# Shaping a helical minibinder against endo-arabinase

This site on Flavobacterium endo-arabinase posed a mixed chemical problem. Isoleucines, a leucine and a tryptophan lay among charged side chains and polar loops, so a binder had to cover nonpolar surface while accommodating groups that normally face water.

Target sequence: MKLKLVLYLIPSLILLSCNSKTDDAQAIKSLLEKESSSWRLGDSKTHAACWHIQPYSKILISTVDGKTLDIPAENIIKPIANSSGGTSINTNYKMSIHDDNAWVSHDEVSIAKDGKKTFSHEIRLLEKINGDWKLVGQSIHAYK

Starting binder, with 72 residues and three helices: DDDEDEVLDELFDIIEELIEEFSGNPEAMSFLYRLLYQLARYVIDGGDEDDARKFIKYILKELEKFMKKFGQ

Predicted complex (target, then binder):
Amino acid sequence: MKLKLVLYLIPSLILLSCNSKTDDAQAIKSLLEKESSSWRLGDSKTHAACWHIQPYSKILISTVDGKTLDIPAENIIKPIANSSGGTSINTNYKMSIHDDNAWVSHDEVSIAKDGKKTFSHEIRLLEKINGDWKLVGQSIHAYK
Amino acid sequence: DDDEDEVLDELFDIIEELIEEFSGNPEAMSFLYRLLYQLARYVIDGGDEDDARKFIKYILKELEKFMKKFGQ
């Protein structure tokens, strides 16, 4: 009785582990959420570890008031000066994943500690490096 | 009141003007782009009024340091 139950559990655990390892889309979602939350928490080490800056890395930011900023990418991994707190919600993920390269579009709602909301459309560029997905580029487009 | 947003917009303008003025100085440019990125991310992520005042105070102190180091 007990031995037969253990035999059935072993194959099920192996299958669950294999499925978790092959889901690049879920790994990318987890990375993007970790990057956003670490920024809001002021966790500079975790935030910087989400990135792998390349010579072609690009950071573009459009603000609600119409400013368009081309930021040298090395600035994204510098220490965070001010933890804003709050939370974010990412929605409407669309992904193109090919081998070790991905680009992702999504929306983000940033929710401040007092409940004030800000909104953006985002493009994220990623590469898988040594088995881990890393950000190599970002375009943020704030809107009302 | 709601004037923090106006101050943040003015800080963008100030930092961008300094970037143009100091474009020949790599160390100054690195300092200014760090502030520009921090300002841009703060505006996108948002914060409450107390956070806005603290952040503005931080940027003004950083600009004071910039002027002491590079403005002479």

All structures and effects on binding were computed rather than measured. Each design was compared with its parent, the best design up to that point.

## 1. Y42→H

Binder Y42, in helix 2, only grazed target N82. With histidine there, predicted affinity increased, and this design became the parent. H42 made no lasting target contact, although binder D51 now met target S84. These contacts did not clearly explain the gain.

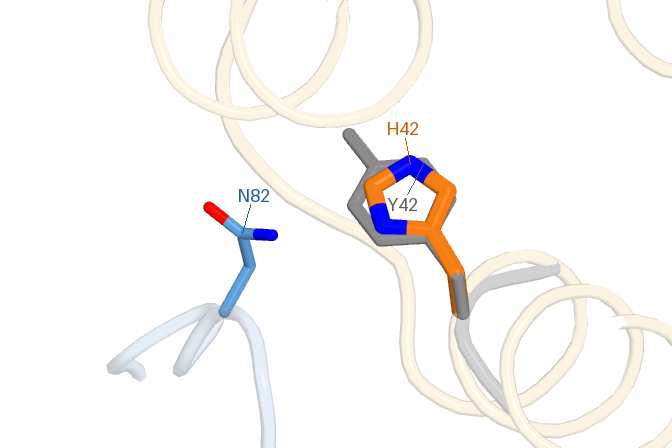
Y42→H beside target N82, with the old side chain gray, the new one orange and target residues blue. Only one of the repeated predictions is pictured each time, with dashes for its possible hydrogen bonds; some don't hold up in repeat predictions, and the text doesn't count them.

## 2. R41→M

Binder R41, in helix 2, lay against target W39, near the like charge of target R40. Methionine was predicted to stabilize the complex and was kept. M41 touched target W39 and I140, while binder D51 left target S84. The substitution probably relieved repulsion and supplied a flexible, nonpolar chain suited to this patch.

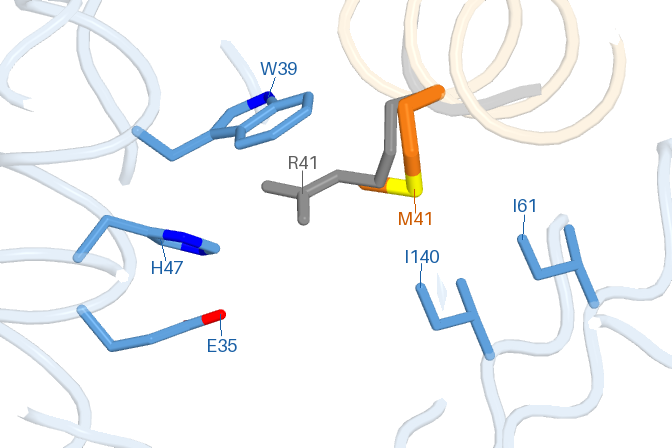
R41→M with target E35, W39, H47, I61 and I140.

## 3. Y33→W, Q38→V and Y58→I

In helix 2, binder Y33 rested on target P72, and Q38 skimmed target P79 and A81. Binder Y58, in helix 3, covered target A81 and N82. Predicted affinity decreased, so the parent stayed.

W33 added target I71 and N75, and V38 reached target W39 and I80, but I58 scarcely met target A81. Binder F12, R34 and L36 also lost contacts. The new packing may have displaced useful interactions, though no substitution could be blamed individually.

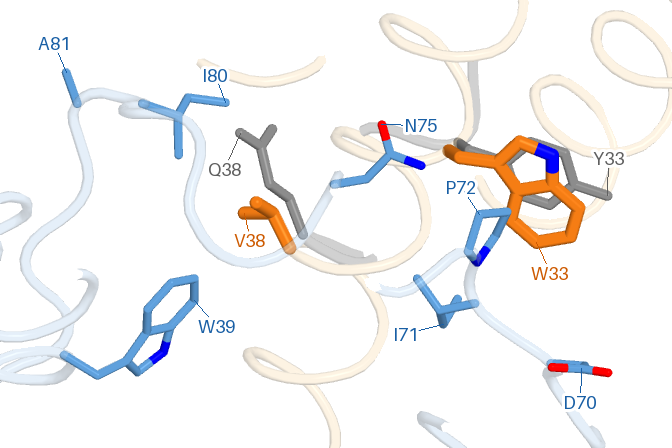
Y33→W and Q38→V with target W39, I71, P72, N75 and I80.

## 4. E16→K, A40→V and D45→F

Binder E16, in helix 1, brushed target K67 and L69, while A40, in helix 2, sat on target I61. Binder D45 formed a salt bridge to target R40 and hydrogen bonds to target W39 and, through backbone, S110. The design was expected to be a weaker binder and was dropped.

K16 had no steady partner, V40 added target L69, and F45 lay against target W39, S110 and I140. Losing the polar bonds of D45 was a plausible cost, but crowding by valine could also have contributed.

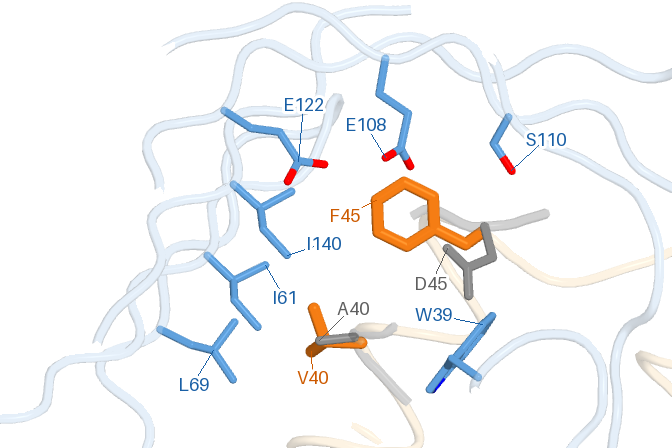
D45→F and A40→V with target W39, I61, L69, S110 and I140.

## 5. I44→V, G47→A and D51→A

Binder I44, late in helix 2, touched target I61 and I140 and made a backbone hydrogen bond to target T118. In the following loop, G47 grazed target A112, and D51 of helix 3 paired with target K113. Predicted affinity increased, and all three substitutions were carried forward.

V44 released target I61, which binder M41 picked up, and A51 gave up the salt bridge. New backbone hydrogen bonds joined binder A47 to target K116 and binder D45 to target T118. Together, the changes may have seated the helix end and loop more snugly.

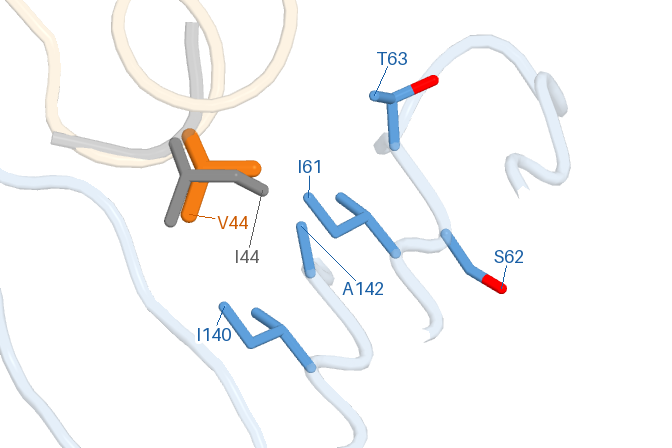
I44→V with target I61, T63, I140 and A142.

## 6. F12→L, Y37→D and E49→Q

Binder F12 leaned on target K67, and E49 lightly touched target D114. Binder Y37, midway along helix 2, nestled among target W39, I61, I71, N75 and I76. The combination was predicted to destabilize the complex greatly and was discarded.

L12 and Q49 kept similar contacts, but D37 retained only target I71 and N75, and binder L36 and A40 lost packing. A carboxylate in nonpolar surroundings was the likeliest cause, since stripping water from a charge is costly.

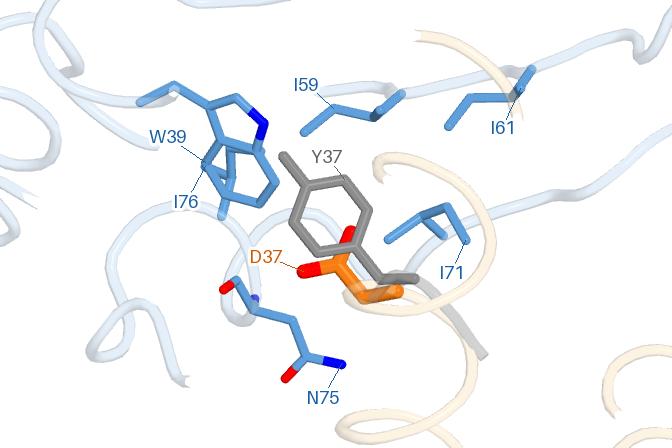
Y37→D with target W39, I61, I71, N75 and I76.

## 7. D9→S

Binder D9, in helix 1, sat near another negative charge, target D65. Serine left predicted affinity essentially unchanged, and the parent was retained. S9 found no regular partner, so the original repulsion was probably weak, perhaps screened by water.

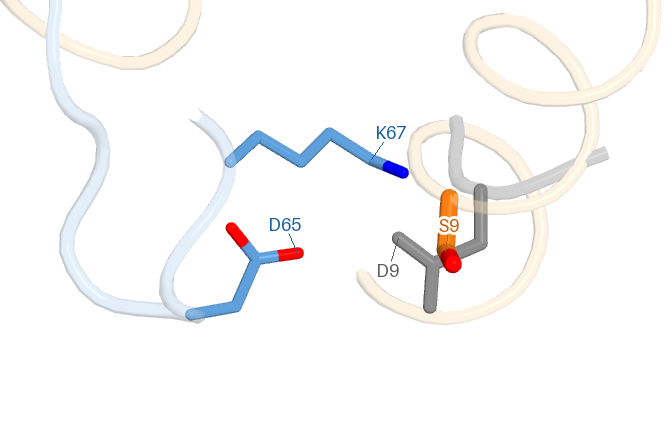
D9→S with target D65 and K67.

## 8. E16→M, F22→N and D45→T

Binder E16 skimmed target L69, and F22, also in helix 1, had no persistent target contact. Binder D45 bonded to target W39, R40, S110 and T118, close to the negative target E108. The design was expected to bind about as well as the parent and was not adopted.

M16 settled on target L69, while N22 stayed unengaged. T45 kept the hydrogen bonds without the salt bridge. Those bonds may have mattered more than a charge that brought both attraction and repulsion.

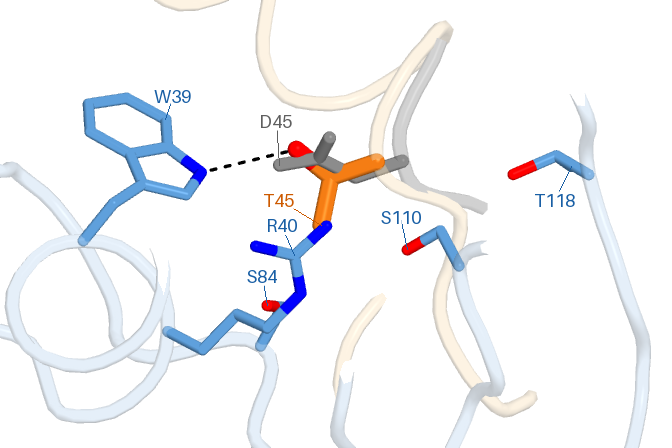
D45→T with target W39, R40, S110 and T118.

## 9. S30→N

Binder S30, early in helix 2, hydrogen-bonded to target K78. Predicted affinity held steady with asparagine, and the parent stayed. N30 made the same bond, suggesting that either small polar residue could serve.

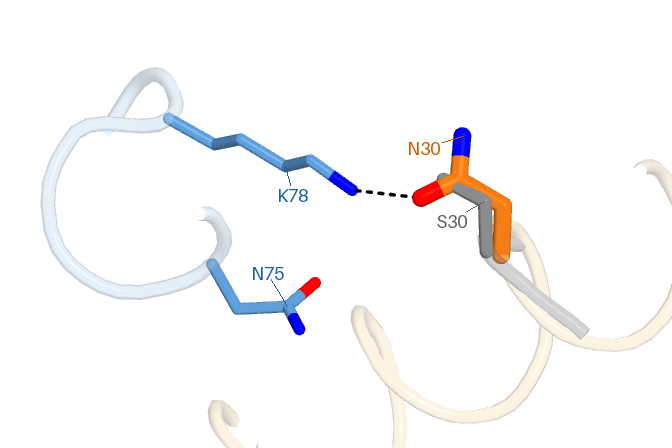
S30→N with target N75 and K78.

## 10. A47→E

Binder A47 linked the loop to target K116 through a backbone hydrogen bond. Glutamate decreased predicted affinity and was rejected. E47 lost that bond and lay against target S84 instead. Its longer, charged side chain may have shifted the loop.

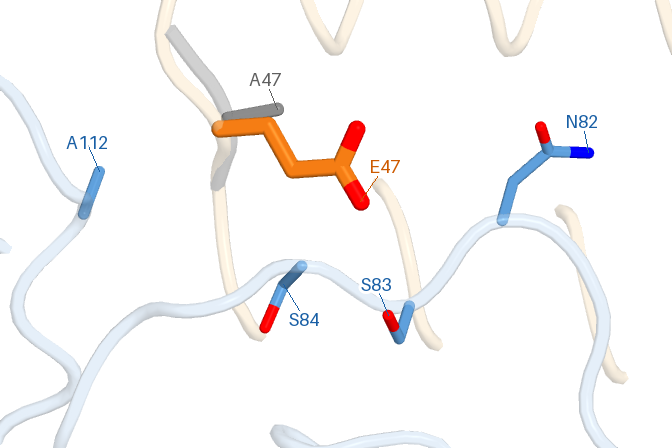
A47→E with target N82, S83, S84 and A112.

## 11. A40→G

The methyl group of binder A40 rested on target I61. Glycine was predicted to leave the complex about equally stable, so alanine remained. G40 only brushed target I61 and L69, but binder V43 gained contact with target T63, possibly compensating.

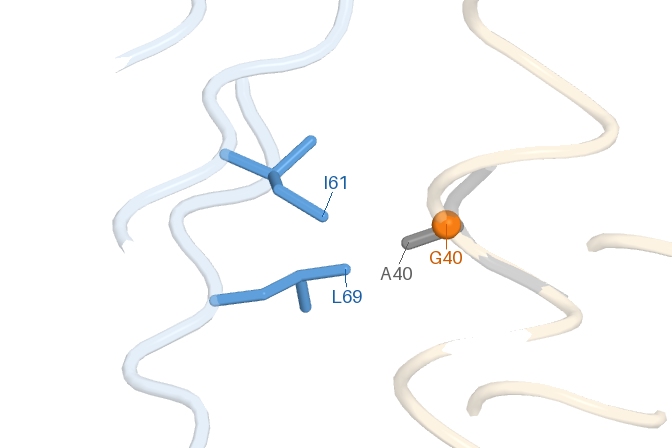
A40→G with target I61 and L69.

## 12. R34→S, V44→T and G46→Y

Binder R34 and V44 touched target K78 and I140, respectively, with backbone hydrogen bonds to target N75 and T118. Binder G46, in the loop, just reached target S84, A112 and T118. Predicted affinity decreased sharply, and the parent stood.

S34 and T44 kept their backbone bonds but lost their former packing partners. Y46 engaged target A112, K116 and T118, yet the backbone bonds from binder D45 to target T118 and binder A47 to target K116 disappeared. The ring may have pried the loop away, although this design did not isolate its effect.

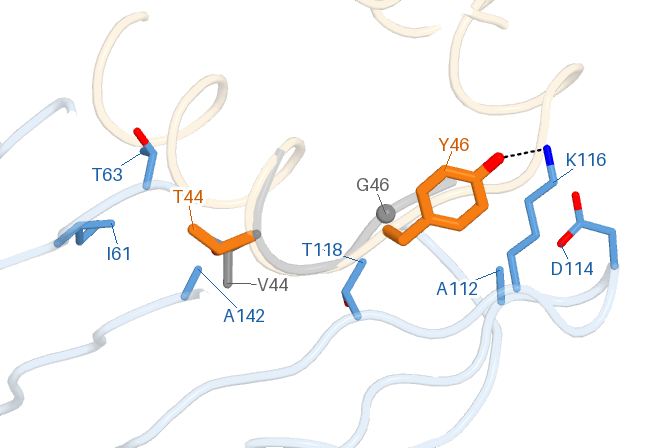
V44→T and G46→Y with target T63, A112, K116, T118 and A142.

## 13. G46→Q

Binder G46, with its faint contacts to target S84, A112 and T118, was now replaced alone. The result was expected to be a much weaker binder and was set aside.

Q46 pressed against target A112, K116 and T118, while binder D45 and A47 lost their backbone hydrogen bonds to the target. Glycine probably allowed a close approach or a backbone turn that larger residues could not match. A residue can thus matter while touching very little.

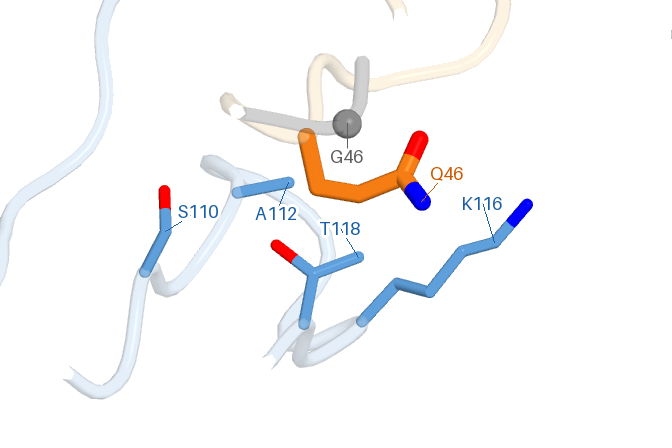
G46→Q with target S110, A112, K116 and T118.

## 14. Y37→I

Binder Y37 spanned target W39, I61, I71, N75 and I76. Isoleucine gave about the same predicted affinity, and tyrosine was retained. I37 still contacted target I71, N75 and I76. Set beside the aspartate of design 6, this suggested that nonpolar character mattered more than the ring itself.

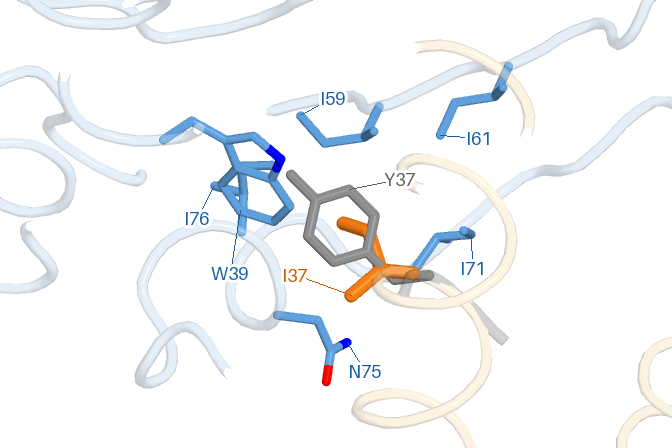
Y37→I with target W39, I61, I71, N75 and I76.

## 15. Y33→F, A40→E and E49→G

Binder Y33 lay on target P72, A40 faced target I61, and E49 grazed target D114. Predicted affinity decreased greatly, and the substitutions were dropped.

The complex could not be modelled reliably, leaving no contacts to interpret. Forcing glutamate against target I61 was a reasonable suspect, though glycine could also have loosened helix 3.

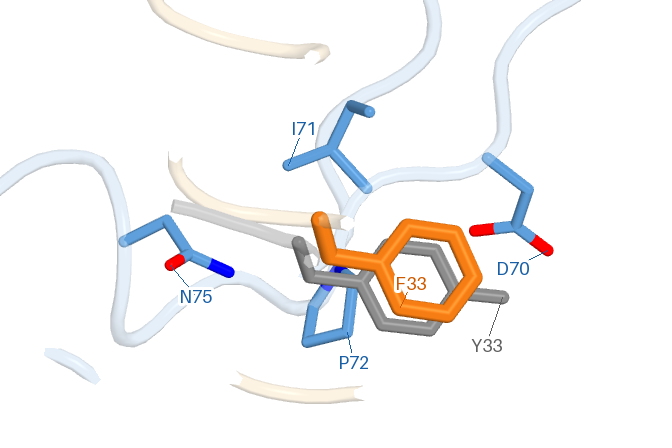
Y33→F with target D70, I71, P72 and N75.

## 16. R34→K, F55→A and Y58→R

Binder R34 engaged target N75 and K78. From helix 3, F55 covered target N82, and Y58 covered target A81 and N82. These substitutions were predicted to destabilize the complex severely and were not kept.

K34 and R58 preserved their partners, whereas A55 hardly reached target N82, and binder A47 lost its bond to target K116. These modest changes did not fully explain the large effect. Removing both aromatic rings may also have weakened the binder's own packing.

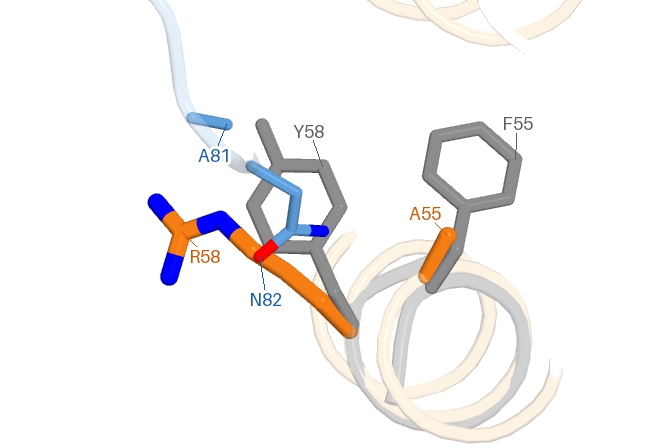
Y58→R and F55→A with target A81 and N82.

## 17. Q38→R

Binder Q38 made only glancing contact with target P79 and A81. With arginine, predicted affinity was roughly unchanged, and the parent remained. R38 hydrogen-bonded to the backbone of target P79, while the bond from binder A47 to target K116 vanished, perhaps an even trade.

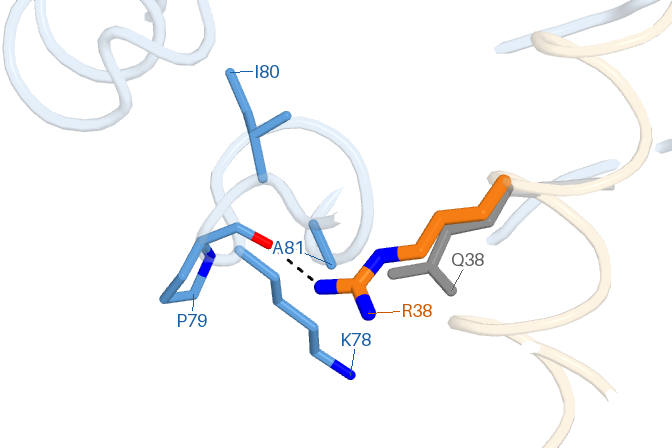
Q38→R with target K78, P79, I80 and A81.

## What the target wanted from a binder

The best design was design 5, carrying Y42→H, R41→M, I44→V, G47→A and D51→A. It was expected to be a far stronger binder than the start, and its interface was modelled with confidence.

Final sequence: DDDEDEVLDELFDIIEELIEEFSGNPEAMSFLYRLLYQLAMHVVDGADEDAARKFIKYILKELEKFMKKFGQ

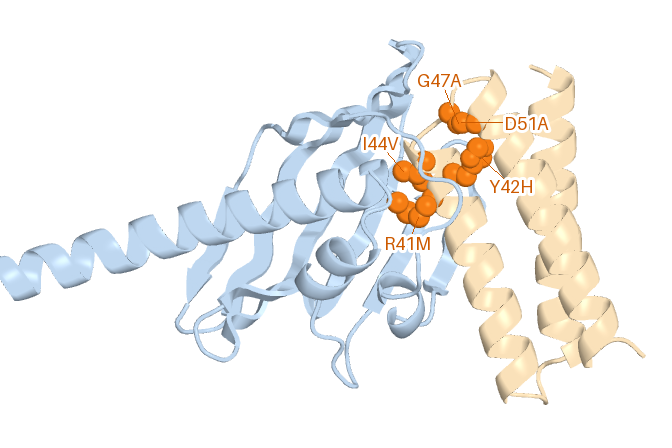
The final complex, with the target pale blue, the binder pale orange and side chains that differ from the start as orange spheres.

The predictions favored a nonpolar face on helix 2, with binder L36, Y37, A40, M41 and V44 covering target W39, I61, L69, I71, I76 and I140. Binder position 41 preferred methionine to arginine, position 37 accepted tyrosine or isoleucine, and position 40 accepted alanine or glycine. Designs with an acidic residue at 37 or 40 fared badly, though each carried other substitutions.

Beside that face, the predictions favored a compact hydrogen-bonding residue at binder position 45, glycine at 46 and alanine at 47, allowing backbone bonds to target S110, T118 and K116. Aromatic binder residues at 55 and 58 appeared worth keeping near target A81 and N82, while binder positions 9, 30 and 38 tolerated the polar replacements tried. The clearest thing to avoid was bulk in the binder's loop, where added side-chain contact came with lost backbone bonds and lower predicted affinity.